Edits to a minibinder against a Daldinia But2 domain protein

The starting design is a helical minibinder of 72 residues that rests its first two helices against a group of loops on the target. That target is the ubiquitin 3 binding protein But2 C-terminal domain-containing protein from Daldinia, possibly just one domain of it. All structures and binding changes here are computed predictions, and none has been observed in an experiment.

Starting design: SRLEKIADSVVKRVRALFKSDDENGRIAKEMIEQFIYQIRKSADPEEARRLARKFAKNLDEEARDFVESLLD

Target: MKFLSYTAFGALLATTTLAQDISGSGQIHVVKSSNLQDALPENTIGCLNAQGLFTETDCATFTIRDPKPLTLFLSSETGSCTFQDSTQPANTDSVYGSRLHSHICREDYETKDVDAFYTLNGLDNFLCRGNLNCFYDVKIEPGDNATSLVWEFAWGSQQRDVAEGHTMVMWYWSKV

Modelled complex:
């Protein structure tokens, strides 16, 4: 093996130990949590598949392209991932999220700045979006091979949690 | 604490937005509202107020006043 490994790159590796390892390839584990304090990767209830849907069995490998602290762009083998595809189902059970479209990864989508994820110190490897939105909303479909739509979480004075039958979750990057 | 580490990250994001313009002022207020909501979900009322004021200490006067308005 040829790693003599130029130890000058040890300094680059030191930067990867600062908090989080968000680069490269990984799975997105879907973690049940309704608050930031209690978010633990051990509370994983499923993962995302190659289309960016929730599943319990068919975890895809995702790639984060050109990682920078505030601009993490997600893709799978199917393509770039987004919540901005207006052809995807809206979250009609949500009072404040009823115009939000479900997550999708697709081949012909060109990534936009609004698609960026970021992480927060103290919330290592959990993916957040936009204006401090670190939670997602899923209506888990029953069945061995079921897939479920995932939305950004939205709340307000008349609905502070997900709708009945929905689960509030977070997304954890599990590097491979 | 974990919430205090998260608060430091949120402060940095809020301050970066205020450097841009008035539209970013609206975005910063939304982030403040979201973070105060998270504090209130994660702590009892007294601890939530303490954490919120500690968070606001690192913001400018307008943002601090906004946080105080959310605590009333």
């Amino acid at each position: 093996m040829k790693f003599l490994s130029y130890t000058a790159f040890g300094a680059l590796l030191a930067t990867t130990t600062l908090a989080q390892d968000i680069s490269g390839s990984g799975q997105i584990h879907v973690v049940k949590s309704s608050n930031l304090q209690d978010a633990l990767p051990e509370n994983t209830i499923g993962c995302l598949n190659a289309q960016g849907l929730f599943t319990e069995t068919d975890c895809a490998t995702f790639t984060i392209r050109d990682p920078k602290p505030l601009t993490l762009f997600l893709s799978s083998e199917t393509g770039s991932c987004t919540f901005q595809d207006s052809t995807q189902p809206a979250n009609t059970d949500s009072v404040y999220g009823s115009r939000l479209h479900s997550h999708i990864c697709r081949e012909d989508y060109e990534t936009k700045d609004v698609d960026a994820f970021y992480t927060l110190n103290g919330l290592d490897n959990f993916l957040c979006r936009g204006n401090l939105n670190c939670f997602y909303d899923v209506k888990i479909e029953p069945g061995d091979n079921a897939t479920s739509l995932v939305w950004e979480f939205a709340w307000g004075s008349q609905q502070r949690d997900v709708a009945e039958g929905h689960t509030m979750v977070m997304w954890y990057w599990s590097k491979v | 604490s974990r919430l205090e580490k998260i608060a430091d990250s949120v402060v940095k994001r809020v301050r970066a937005l205020f450097k841009s313009d008035d539209e970013n002022g609206r975005i910063a207020k939304e982030m403040i509202e979201q973070f105060i909501y998270q504090i209130r979900k994660s702590a009892d009322p007294e601890e939530a107020r303490r954490l919120a004021r500690k968070f606001a200490k690192n913001l400018d006067e307008e943002a601090r006043d906004f946080v105080e308005s959310l605590l009333d």

On helix 1, binder R2 hydrogen bonds to the backbone of target Q37, A39 and G122, binder I6 sits among target L36, G122 and L123, and binder S9 bonds to the backbone of target N121. Helix 2 runs from target N131 past L132 and W155 to S34 and Q37. Each mutant is built on the working design, the best so far, and compared with it.

Binding-wise, the I27R/S42V/E61P mutant is predicted to be improved. Binder R27 lies against target N131, which isoleucine only grazes, and binder V42 adds target N35 to the existing contact with Q37. Binder L3 gains a backbone hydrogen bond to target Q37, while position 61, on helix 4, stays off the interface. No single edit can take the credit, and all three enter the working design.

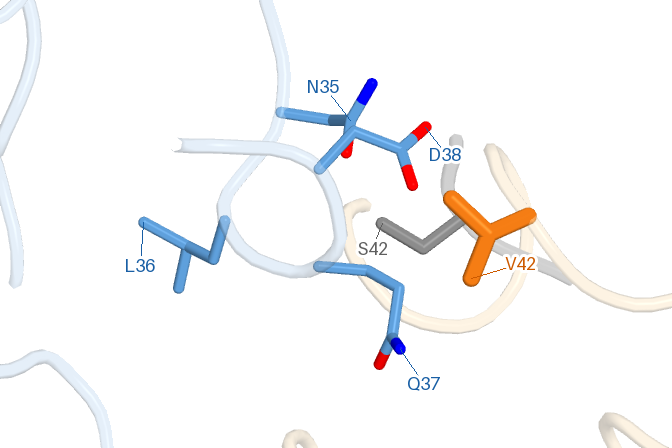
S42V beside target N35, L36, Q37 and D38, with the old side chain gray, the new one orange and target residues blue. In every panel, a dashed line is a polar contact in that particular model; the text counts only contacts that most of the models share.

Introducing L3F/S9L/Y37F into the binder sharply lowers its predicted affinity. In the working design, binder L3 meets target Q37, binder S9 meets target L120 and N121, and binder Y37 leans on target W155 and R160. The mutant cannot be placed reliably on the target, so its own contacts are unknown, and it is dropped.

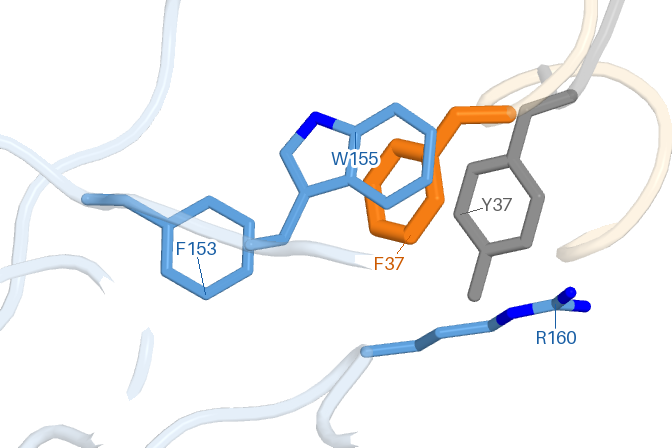
Y37F beside target F153, W155 and R160.

Should the binder carry L3H/R13W/Q34L, its affinity is expected to fall steeply. The edits replace side chains touching target Q37, Y118, L132 and W155. No trustworthy bound arrangement emerges to show which edit does the harm, and none is kept.

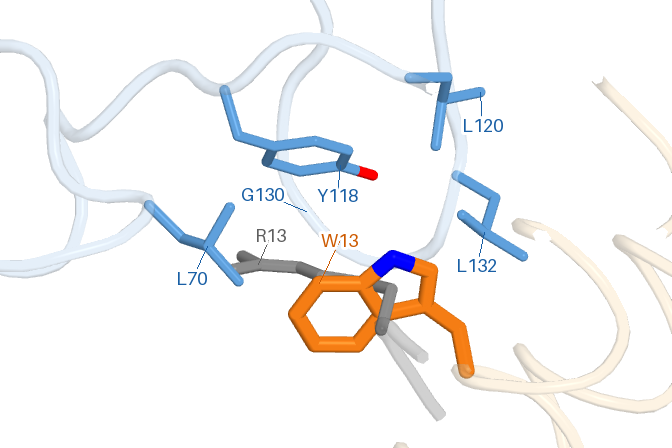
R13W near target L70, Y118 and L120.

Think of R13Y/R27K/Y37K as a downgrade to predicted binding. Binder Y13 keeps target Y118 and adds L70, L120 and a hydrogen bond to the T119 backbone. However, binder K27 hardly reaches target N131, binder K37 lacks the contact with target R160, and binder M31 and K41 lose target L132 and N35, respectively. The losses along helix 2 may outweigh the gain on helix 1, and the working design stands.

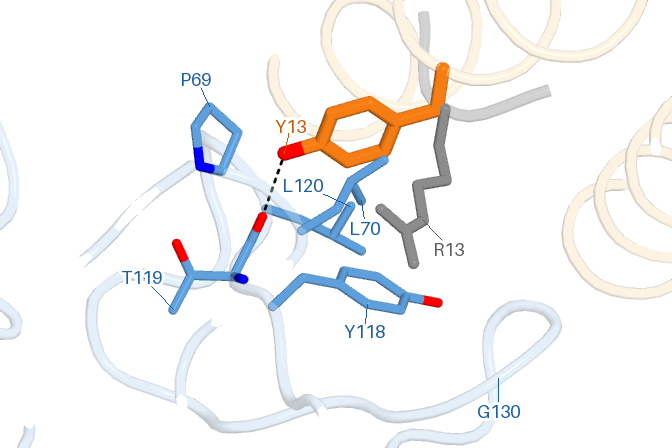
R13Y with target L70, Y118, T119 and L120.

The R2E mutant is expected to show far weaker binding than the working design, and it is discarded. Binder R2 donates hydrogen bonds to the backbone of target Q37, A39 and G122. Glutamate cannot donate to backbone carbonyls and would tend to repel them, which probably explains why no dependable complex is found.

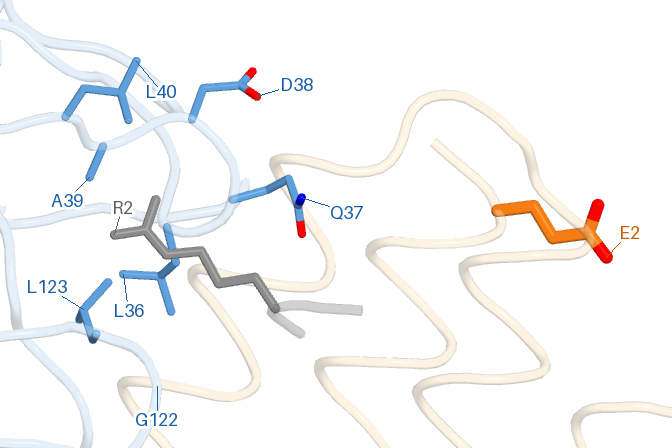
R2E laid onto the earlier design's pose, near target Q37, A39 and G122.

If we introduce K5E/R13E/R27F, the prediction is looser binding. The binder shifts, with E13 and F27 meeting the target's hydrophobic N-terminal stretch, including F3, F9 and L12. Binder R2 and S9 lose their bonds to the backbone of target Q37 and N121, respectively. The new contacts apparently do not repay those losses, and the edits are left behind.

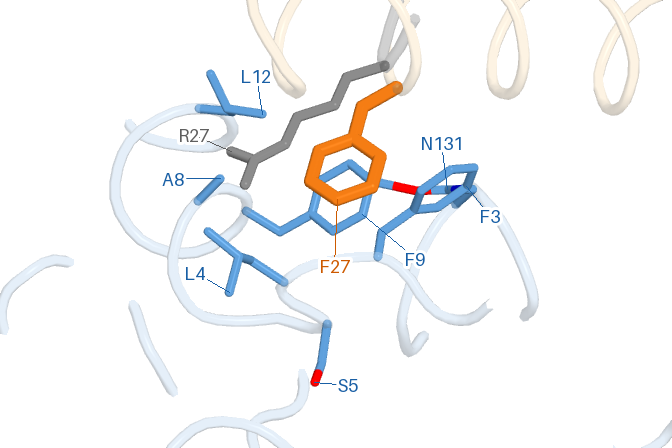
R27F near target F3, A8, F9 and N131, with the old binder laid onto the new pose.

For binding, the S9L mutant is predicted to be badly impaired. Binder S9 fits against target L120 and bonds to the N121 backbone, whereas the mutant has no convincing placement. Leucine's bulk or its lack of a hydroxyl is the likely cause. This edit alone could account for the L3F/S9L/Y37F result, and serine stays.

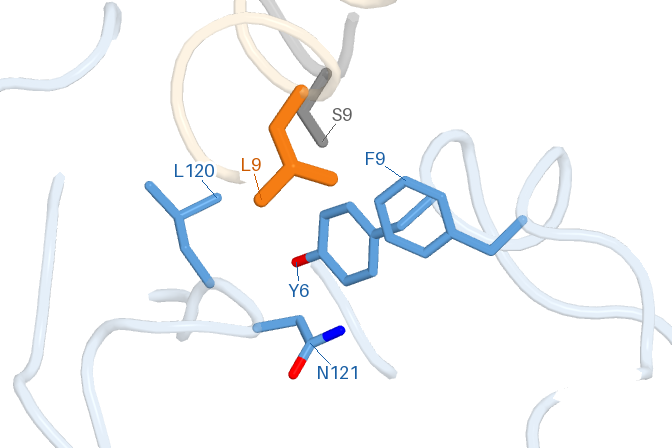
S9L beside target L120 and N121.

Introducing Q34R raises the binder's predicted affinity. Like glutamine, binder R34 lies against target L132 and W155, but it also reaches N133. The longer side chain seems to suit this site by spanning the hydrophobic pair while extending to a polar neighbor. Q34R joins the working design.

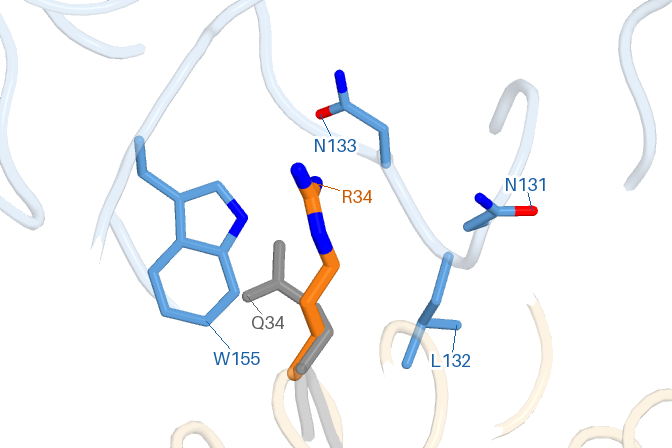
Q34R with target N131, L132, N133 and W155.

Should the binder carry L3I/I6T/R34T, its modelled affinity will fall a long way. Binder T6 keeps the backbone bond to target N121 but trades L36, G122 and L123 for L120, and binder T34 touches only target L132. The threonines look too short for these sites. New hydrogen bonds from binder I3 to target Q37 and from binder Y37 to the target R160 backbone do not rescue the mutant, which is set aside.

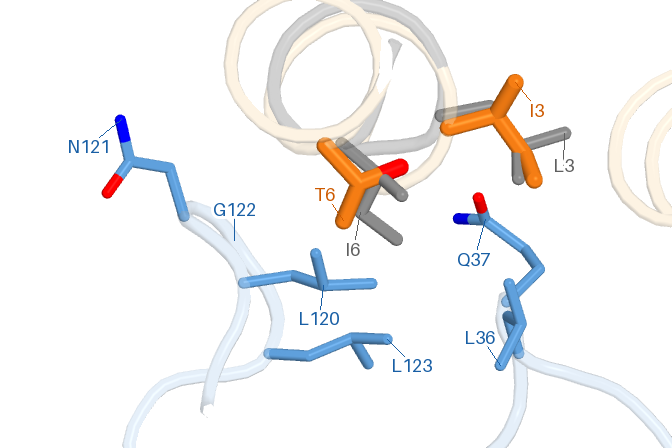
I6T and L3I near target L36, Q37, L120, N121 and L123.

Think of L3M/K5R/G25I as a predicted upgrade to binding. Binder M3 and R5 touch target Q37 and G122, respectively, as their predecessors do, and position 25 has no lasting target contact before or after. Binder R2 newly nestles against target G122, but otherwise the contacts explain little. The working design takes all three edits.

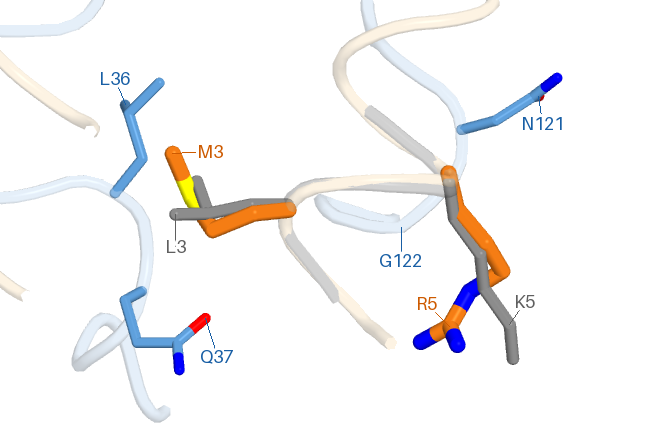
K5R and L3M beside target L36, Q37, N121 and G122.

The I6D/R34V/Q38E mutant is predicted to bind much more weakly than the working design. It finds no reliable seat and is not kept. Binder I6 and Q38 both adjoin target L36, with L123 and F135 among their other partners, so acids here would plausibly be costly to bury. Valine also lacks the reach of binder R34.

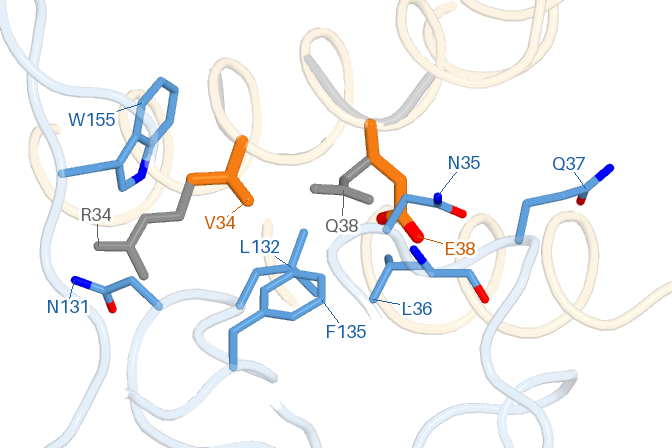
R34V and Q38E laid onto the earlier design's pose, near target L36, L132, F135 and W155.

If we introduce R2K/R5E/F35I, what we see in the computation is looser binding. Binder K2 still bonds to the backbone of target Q37 and A39 but misses that of G122, and binder I6 loses its backbone bond to target N121. Binder I35 retains target L132, and helix 1 gains some contact with target L120 and N121. The lost hydrogen bonds may matter more, and the working design is unchanged.

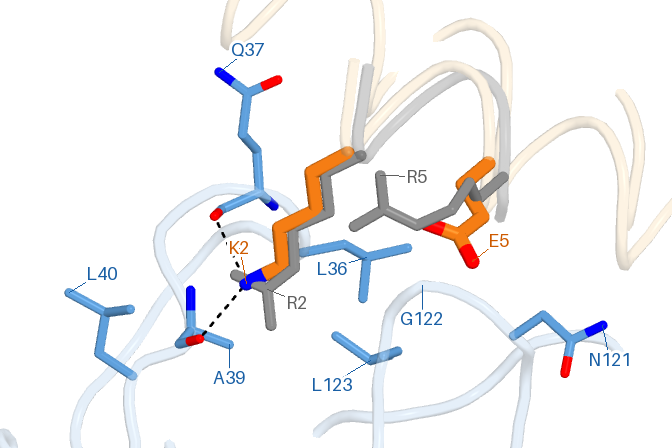
R2K and R5E with target Q37, A39, N121 and G122.

Binding-wise, the I6S/E30I/M31T mutant is computed to be severely impaired. It gives up the hydrophobic side chain of binder I6, the group on binder E30 that bonds to target N131, and binder M31, which spans target N131 and L132. Without a credible bound structure the blame cannot be divided, and the mutant is dropped.

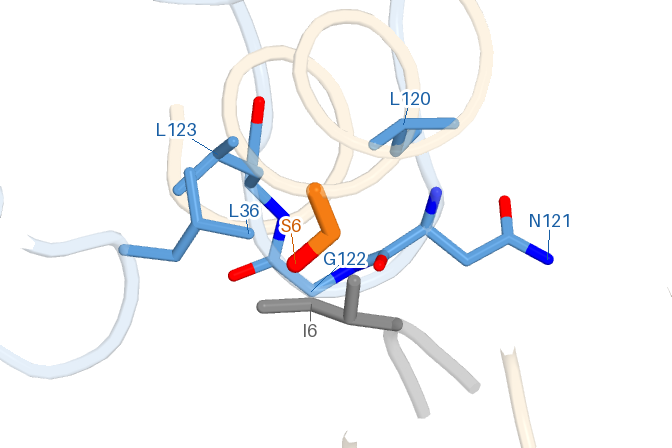
I6S laid onto the earlier design's pose, near target L36, G122 and L123.

Introducing R26G/R34Y/F35W greatly lowers the predicted affinity. Binder Y34 joins target F135, F153 and W155 but lacks arginine's hold on N131, L132 and N133, while binder W35 adds target L36. Binder R5 and E30 lose close contact with target G122 and N131, respectively. The larger rings may disturb the fit, and glycine at binder position 26, off the interface, may weaken the helix. None is carried forward.

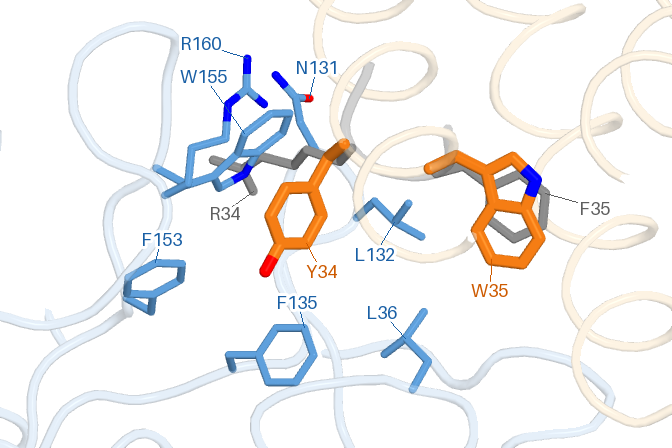
R34Y and F35W among target L36, L132, F135, F153 and W155.

Should the binder carry R2M/I6M/R34K, its affinity is expected to drop heavily. The binder moves, leaving its M2 without a stable partner, its M6 just brushing target L132, and its K34 on target W155 alone. Binder M3 and R5 lose their contacts too. Methionine cannot reproduce the hydrogen bonds of binder R2, which may help unseat helix 1, and the working design stands.

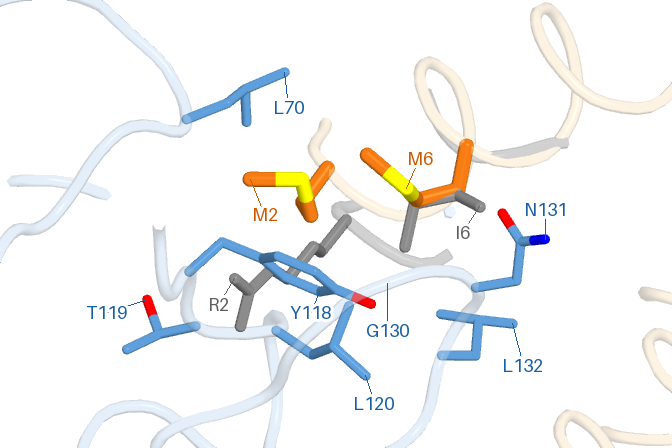
R2M and I6M near target Y118, L120 and L132, with the old binder laid onto the new pose.

Think of D22P as a roughly neutral edit for predicted binding. Neither aspartate nor proline at this helix 2 position makes lasting contact with the target, which fits the result. The binder keeps D22.

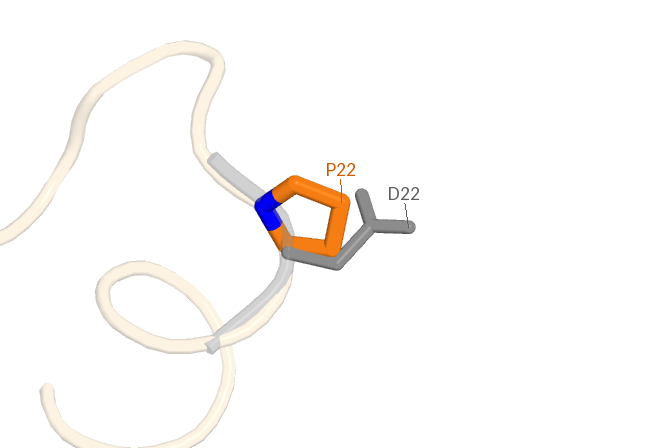
D22P, with no target residue close enough to draw.

The E30T mutant is expected to bind about on par with the working design. Binder T30 still touches target N131 but lacks glutamate's hydrogen bond, and binder R34 loses target N133. Both interactions seem dispensable here, so the N133 contact may not be the whole explanation for Q34R. The binder keeps E30.

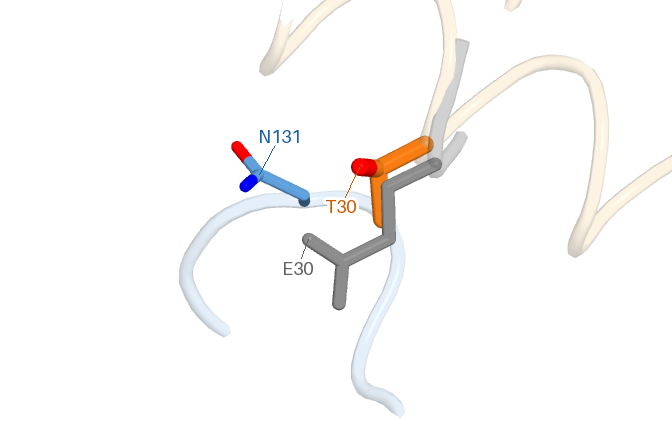
E30T beside target N131.

The best design overall carries L3M/K5R/G25I/I27R/Q34R/S42V/E61P. It is predicted to bind far better than the starting design, and its interface is modelled with confidence.

Final design: SRMERIADSVVKRVRALFKSDDENIRRAKEMIERFIYQIRKVADPEEARRLARKFAKNLDPEARDFVESLLD

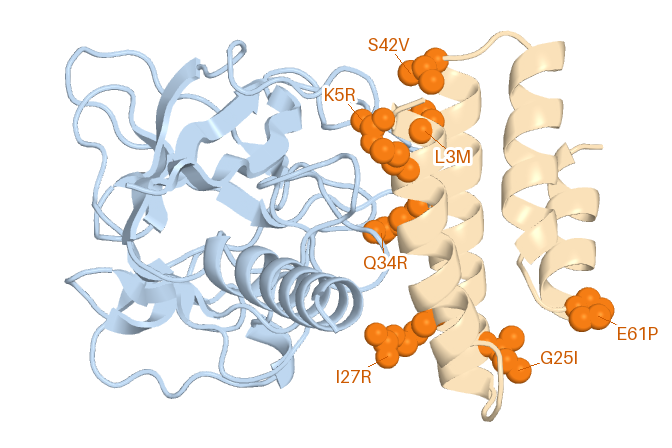
The whole final complex, with the target pale blue, the binder pale orange and side chains that differ from the start as orange spheres.

The predictions favor a binder that hydrogen bonds to the backbone of the target's loops while covering the hydrophobic side chains between them. On helix 1, that means arginine at position 2 for the backbone of target Q37, A39 and G122, and a small, polar serine at 9 for target N121, both supported by single edits. Isoleucine at 6 appears to suit target L36 and L123, though it is only ever changed alongside other residues.

On helix 2, the predictions favor arginine at 34, lying across target L132 and W155 and bonding to the N131 backbone, the only gain traced to one edit. Combined edits give softer support for binder R27 and M31 by target N131, binder F35 on target L132, binder Y37 on target W155 and R160, and binder Q38 and V42 along target N35 to Q37. Binder positions 22 and 30 tolerate the changes tried. The things to avoid are an acid at binder position 2, leucine at 9 and, less certainly, small polar residues at 6 or short ones at 34. Added contacts do not appear to pay when the hydrogen bonds between helix 1 and the target backbone are lost.